Engineer: The target is the bacterial HTH-type transcriptional repressor AseR: MTEPVDILKALSDLGRLRILKMLEVKSLCVCEITEVIGLATSTISAHLSQLRNAGLIEDEKEGKWINYRLADDPDPLFTELWPLLSRRLDEEDAICSDREQACHIDRHRICSAGK

The starting binder is a nanobody, numbered sequentially along its chain: EVQLVESGGGLVQPGGSLRLSCAASGFTLSLYELSWVRQAPGKGLEWIGRIFAGGSTVYNPSLKSLVTISRDNSKNTLYLQMNSLRAEDTATYYCARGVWYTDYSGRITESKESYWGQGTTVTVSS

This is the structural model for those sequences.
């Protein structure tokens, strides 16, 4: 069972909130997330680890790719909190831009296999 | 297992109204963007609109005045309210996850992990 504080800590970073918003759209690999957000790859990888450790996202290997997606059955605290946060984030220009890029990003045009 | 099941279709007279339902299971509906899409007989897919996880909606401009998307998070169910129905609204209506529109030409884009319901058929006929 994930402790409430672990969920709140995972949600206390704009970069991690942006990642979660993008994953509402579709599953993404590190390269795709990095391309949209524009932070260092190591920073994105650390964010993904923190989100996974909090039980908010899951990863799945597909060939040489590692896909990240929202957890299928996360802690009820997250399912209750996230829609409220997500609605407020929907008004932010950067969030809207991230979502549109995530819809159209194509790993095969911009990424090396395996990332 | 992610499943989407549409219901509420049927025969309706021109000018009538219908509300379609989409029951979701295997995932928390309010965490994802979801779309309504339709396909008239012999035609391509037409995107109707989507609802964001936060509850905001975006609609196909040509249908905006005729449809309303809503949801009931406690029932994990998505709705499509349709009013002032016309014969050209006869179609199979789908709810989908991982599906959105590419441009206003009516084409849709889908994730490789897209999920679709089986559809519910609406027939508008006098």
């Amino acid at each position: 069972m994930t402790e409430p504080v672990d969920i709140l800590k995972a949600l206390s970073d704009l970069g991690r909130l942006r990642i979660l918003k993008m994953l509402e759209v579709k599953s993404l690999c590190v390269c795709e997330i990095t391309e949209v957000i524009g932070l260092a790859t190591s920073t994105i990888s650390a964010h993904l680890s923190q989100l996974r450790n909090a039980g908010l996202i899951e990863d799945e290997k597909e060939g040489k790719w590692i896909n990240y997606r929202l957890a299928d059955d996360p802690d009820p605290l997250f399912t209750e909190l996230w829609p409220l946060l997500s609605r407020r984030l929907d008004e932010e220009d950067a969030i809207c831009s991230d979502r549109e890029q995530a819809c159209h990003i194509d790993r095969h045009r911009i990424c090396s296999a395996g990332k | 297992e992610v499943q989407l099941v549409e219901s509420g279709g049927g025969l309706v007279q021109p000018g009538g109204s219908l509300r379609l339902s989409c029951a979701a299971s295997g995932f928390t509906l309010s965490l994802y963007e979801l779309s309504w899409v339709r396909q008239a007989p012999g035609k391509g897919l037409e995107w109707i609109g989507r609802i964001f996880a936060g509850g905001s909606t975006v609609y196909n401009p040509s249908l905006k005045s005729l449809v309303t998307i809503s949801r009931d998070n406690s029932k994990n169910t998505l709705y499509l309210q349709m009013n002032s129905l016309r014969a050209e609204d006869t179609a199979t209506y789908y709810c989908a996850r991982g599906v959105w529109y590419t441009d206003y030409s009516g084409r849709i884009t889908e994730s490789k992990e897209s999920y679709w319901g089986q559809g519910t058929t609406v027939t508008v006929s006098s």

Analyst: Nothing here is measured in a lab; every structure and outcome is a computed prediction.

Engineer: Take the best design so far as the reference, for now the starting nanobody. Would its G54D mutant be preferred for engaging AseR?

Analyst: No, the reference is predicted to bind better. Binder G54, in CDR2, grazes target P83, S86, R87 and D90, and the mutant has no reliable docked position. Aspartate may crowd this helical patch or be repelled by D90.

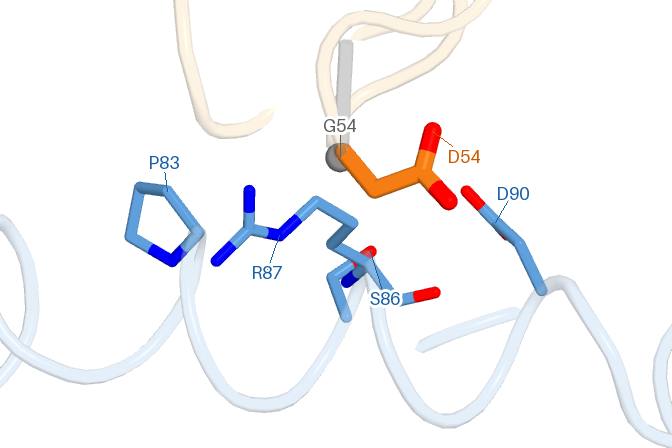
G54D overlaid on the reference pose, with the old residue gray, the new side chain orange, and target P83, S86, R87 and D90 blue. The close-ups each come from a single predicted structure, whose polar contacts are dashed; the text follows the consensus of the predictions, so the two can differ.

Engineer: Does the E33W mutant gain or lose affinity?

Analyst: It loses predicted affinity. Binder E33, in CDR1, makes a salt bridge with target R99 and a backbone-to-backbone hydrogen bond with target E24, despite their like charges. The mutant's placement is uncertain, but tryptophan cannot supply the salt bridge, and its bulk may disturb the backbone pairing.

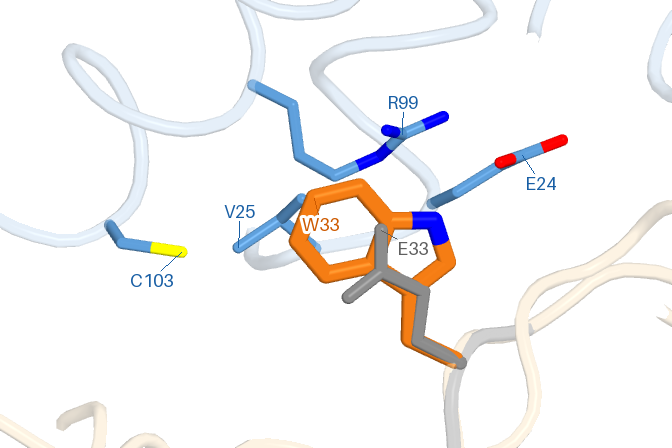
E33W on the reference pose, with target E24, V25, R99 and C103.

Engineer: Is binding impaired by T28R?

Analyst: Yes, it is predicted to be impaired. Binder T28, in CDR1, rests against target T79, whereas the arginine mutant cannot be placed with confidence. A long, charged side chain may be a poor substitute for that compact contact.

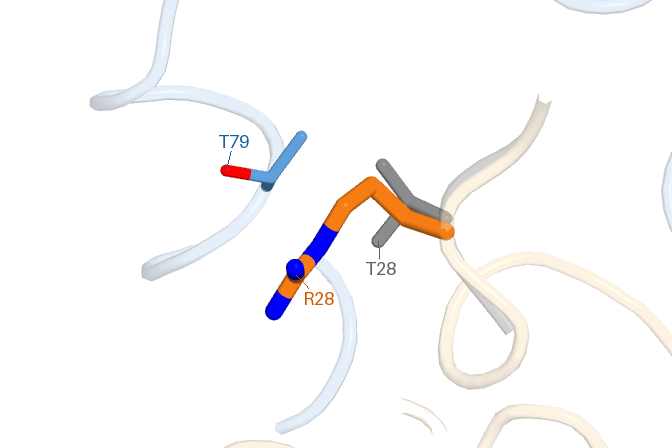
T28R on the reference pose, with target T79.

Engineer: Sort G54T with S111K: stronger binder, weaker binder or no change?

Analyst: Weaker binder, by prediction. Binder G54 skims the target helix around S86, and binder S111, in CDR3, brushes target K26. The new contacts are uncertain. Threonine could crowd the helix, as aspartate might, or lysine could repel K26, but the two effects cannot be separated.

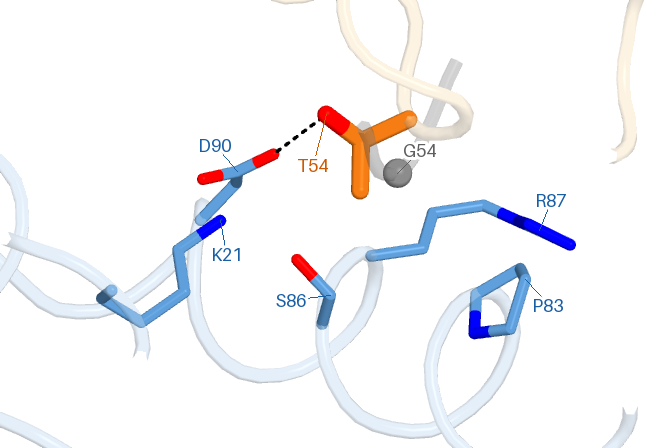
G54T with target K21, P83, S86, R87 and D90.

Engineer: Would A53G be preferred over the reference?

Analyst: No, the reference is expected to bind better. Binder A53, in CDR2, sits against target E24, and the mutant yields no trustworthy arrangement. Glycine removes the methyl group and loosens the backbone, either of which could weaken a close fit.

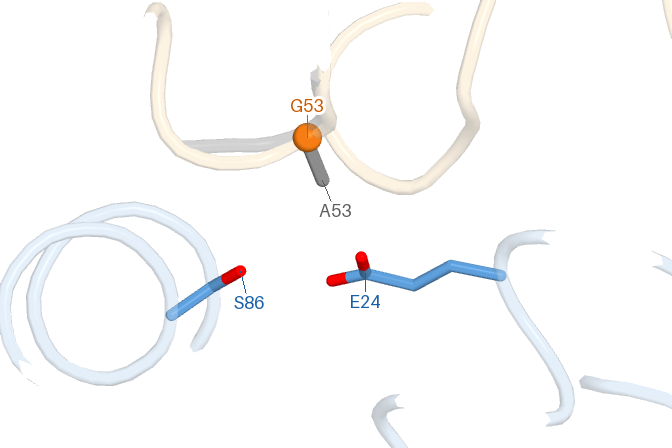
A53G on the reference pose, with target E24 and S86.

Engineer: Does E33N gain or lose affinity?

Analyst: It loses affinity in the prediction, and its contacts are unresolved. Asparagine removes the like charge beside target E24, but also gives up the salt bridge to target R99. Since both a small and a large neutral replacement fare worse, the negative charge probably earns more than it costs.

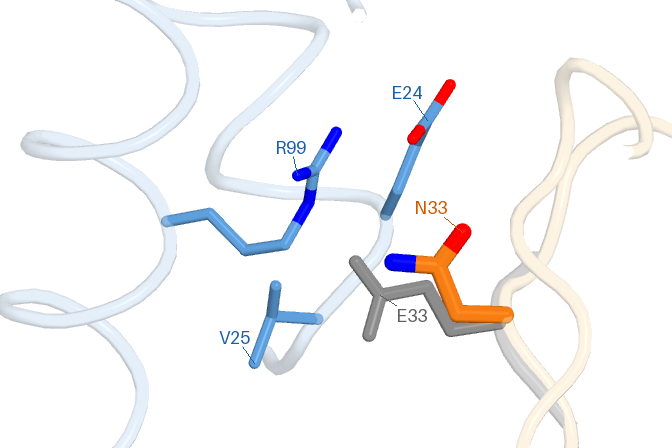
E33N on the reference pose, with target E24, V25 and R99.

Engineer: Does T109Y impair binding?

Analyst: Yes, modelled binding is impaired, so the starting nanobody remains the reference. Binder T109, in CDR3, has no consistent contact with the target, and the mutant has no dependable pose. The contacts don't explain this result.

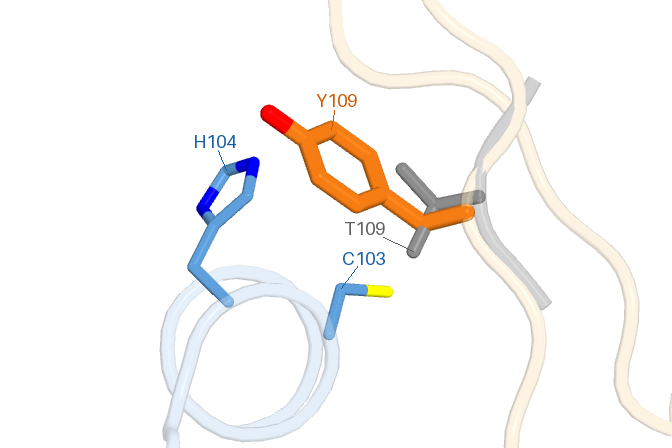
T109Y with target C103 and H104.

Engineer: Where does T102N fall: stronger, weaker or unchanged?

Analyst: It is a far stronger predicted binder and becomes the reference. Binder T102, in CDR3, only grazes target H104, while N102 lies against it and forms a hydrogen bond. Asparagine's amide reaches farther than threonine's hydroxyl, which may let it meet the histidine.

Elsewhere, binder Y32 gains packing with target E24, and binder Y104 with target H104. These gains apparently outweigh binder W100 losing its packing with target K26, and binder E113 nearing the like charge of target E62.

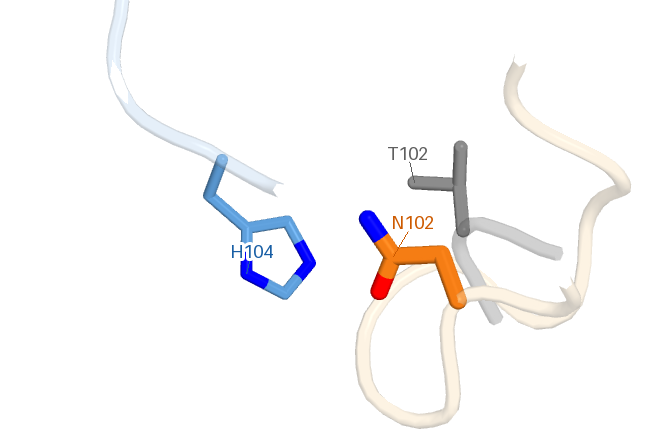
T102N with target H104.

Engineer: With N102 carried forward, would F52L be preferred over the reference?

Analyst: Yes, it is predicted to bind far better and is the new reference. Binder F52, in CDR2, leans on target R99, whereas L52 just brushes target D90. The contacts alone don't explain so large a gain. Perhaps a smaller nonpolar side chain fits here more easily than a rigid ring.

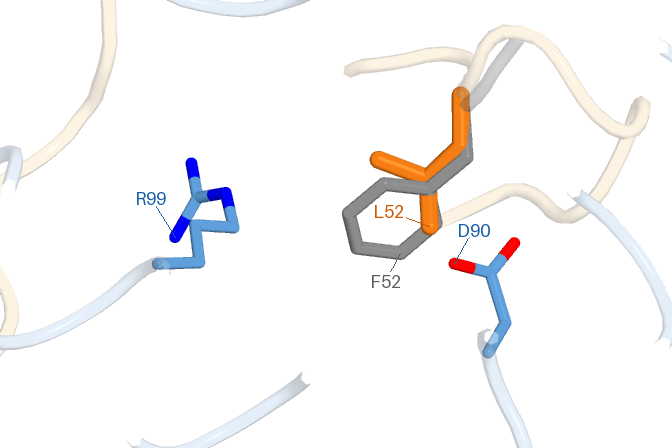
F52L with target D90 and R99.

Engineer: The reference now has L52 and N102. Does adding T28S with K112Y gain or lose affinity?

Analyst: It loses a great deal of predicted affinity. Binder T28 touches target T79, and binder K112, in CDR3, lies against target E62 in a salt bridge. The mutant's docking is unclear. Serine lacks threonine's methyl group and tyrosine lacks lysine's charge, so either swap could contribute.

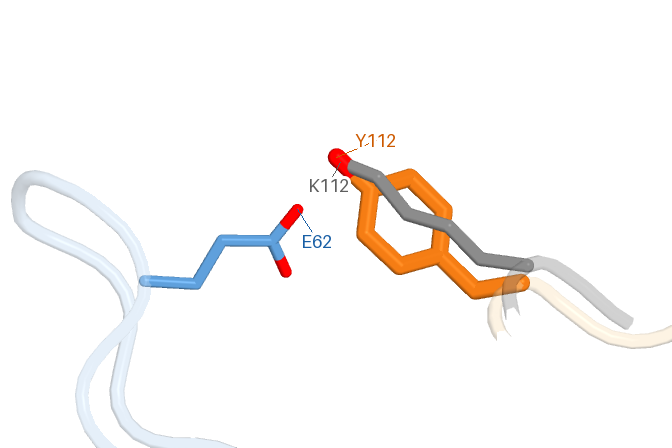
K112Y on the reference pose, with target E62.

Engineer: Is binding impaired by L52K?

Analyst: Yes, severely, according to the prediction. Binder L52 lightly touches target D90, so lysine might seem a natural partner, yet no convincing complex emerges. Target R99, which the earlier phenylalanine contacted, could repel it, or partly burying a charge could cost too much.

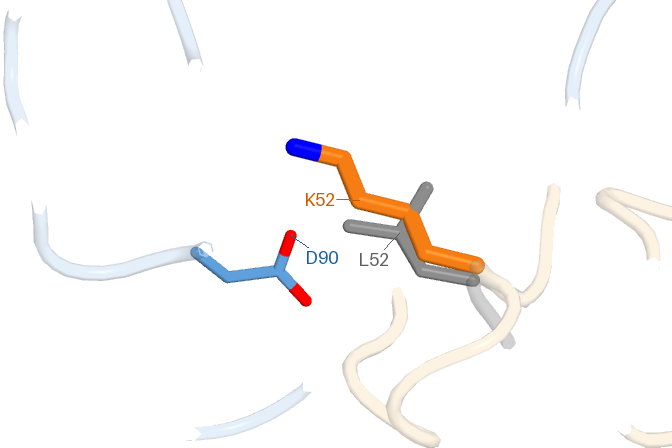
L52K on the reference pose, with target D90.

Engineer: Is T28G with N102H a stronger binder, a weaker one or no different?

Analyst: A far weaker one, as computed. Binder G28 loses threonine's contact with target T79, and binder S111 no longer packs against target K26. Binder H102 keeps both the hydrogen bond and the packing with target H104. That casts some suspicion on the glycine, but neither swap is isolated, so histidine is not cleared.

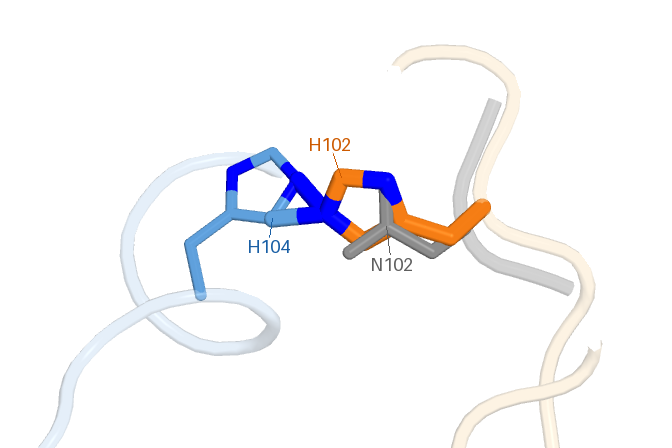
N102H with target H104.

Engineer: Would the A53W mutant engage the target better than the reference?

Analyst: No, the reference is predicted to bind far better. Binder A53 fits against target E24, and with tryptophan the binding position is in doubt. Taken with the glycine mutant, this suggests a space that rewards a methyl group but cannot hold a large ring system.

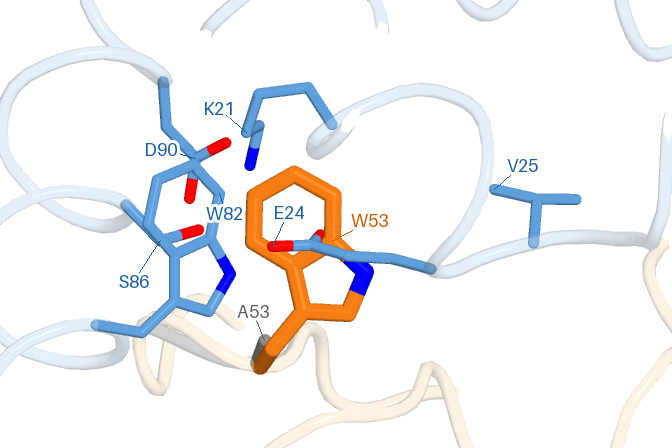
A53W on the reference pose, with target K21, E24, V25, W82, S86 and D90.

Engineer: Does affinity rise or fall with R50E?

Analyst: Predicted affinity falls sharply. Binder R50, in CDR2, sits near the like charge of target R99, so reversing it looks attractive, but the mutant has no reliable pose. In the starting design R50 forms a salt bridge with target E100, so an acid here might meet repulsion of its own.

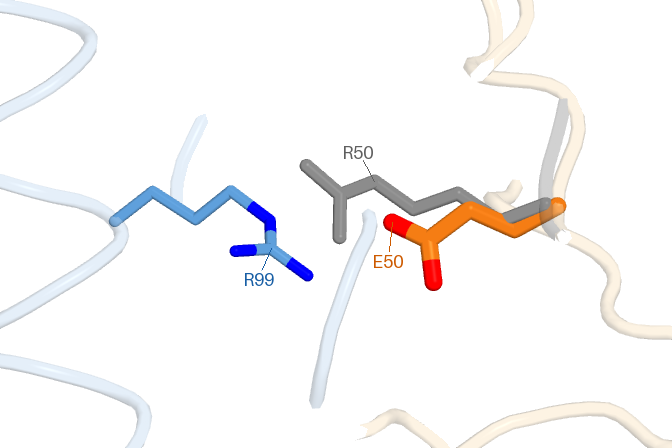
R50E on the reference pose, with target R99.

Engineer: Does R50W impair binding?

Analyst: Yes, expected binding is greatly impaired, and the reference stands. Tryptophan also removes the positive charge near target R99, and its contacts are likewise uncertain. Arginine's reach or its support of neighboring binder residues may matter, though its contacts in the reference explain neither loss.

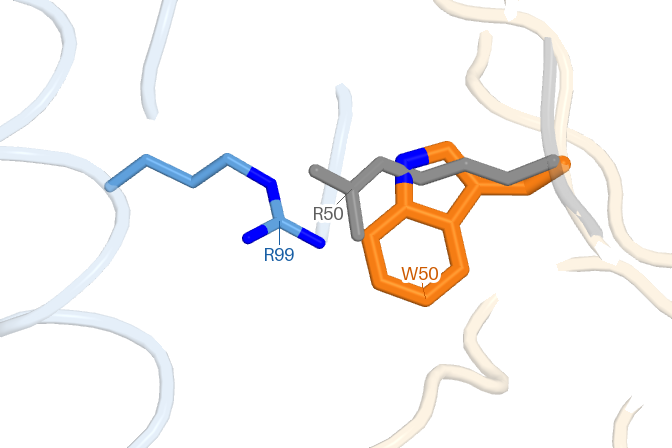
R50W on the reference pose, with target R99.

Engineer: Sort T28Y with G98N: stronger, weaker or no change?

Analyst: Stronger in the prediction, so both swaps join the reference. Binder Y28 keeps threonine's contact with target T79, adds packing against target P74 and hydrogen-bonds to target D73. A ring tipped with a hydroxyl may suit this loop in a way arginine does not.

In CDR3, binder G98 only skims target V25, while N98 rests against target K26. Binder E33 also gains packing with target V25, and binder L52 with target D90. Neither swap can take the credit alone.

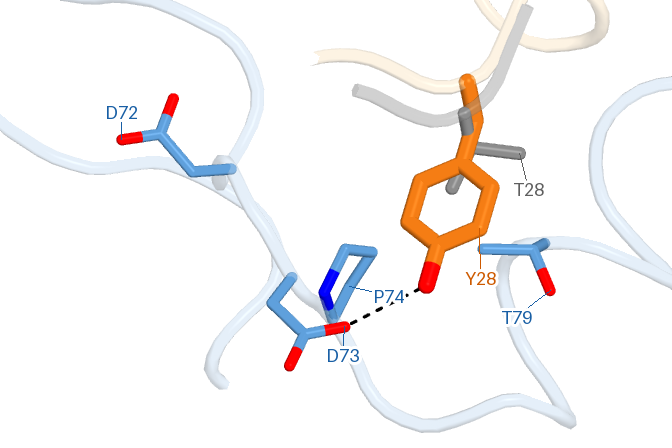
T28Y with target D72, D73, P74 and T79.

Engineer: Which design is best overall?

Analyst: The one carrying T28Y, F52L, G98N and T102N. It is predicted to bind far better than the start, and its interface is modelled with confidence.

Its sequence is: EVQLVESGGGLVQPGGSLRLSCAASGFYLSLYELSWVRQAPGKGLEWIGRILAGGSTVYNPSLKSLVTISRDNSKNTLYLQMNSLRAEDTATYYCARNVWYNDYSGRITESKESYWGQGTTVTVSS

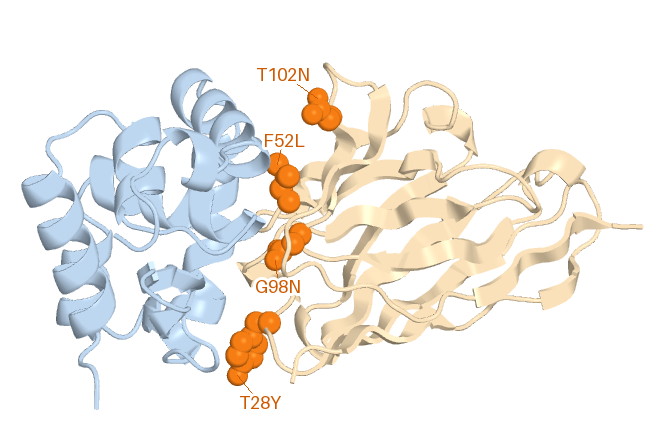
The whole final complex, with the target pale blue, the binder pale orange and the side chains that differ from the start as orange spheres.

Engineer: What does this target want from a binder?

Analyst: The clearest predicted preferences are asparagine at binder 102, against target H104, and leucine at binder 52, beside target D90. The final model keeps N102's packing but not its hydrogen bond, so fit may matter as much as that bond. The predictions also favor binder Y28 and N98 as a pair, with the tyrosine reaching target D73, P74 and T79, and the asparagine meeting target K26.

They favor keeping an acid at binder 33 for target R99, alanine at binder 53 against target E24, and binder R50 and G54. Binder L31 covers target F78, T79 and W82, binder Y32 meets target E24 and L70, and binder W100 lies against target V25, K26 and C103, though no mutant tests those three.

On the binder, the predictions argue against tryptophan at 33, 50 or 53, asparagine at 33, glycine at 53 and tyrosine at 109. They also discourage arginine at 28, lysine at 52 and an acid at 50 or 54. Acidic and basic residues lie close together on this target, so a charge that suits one neighbor may well clash with another.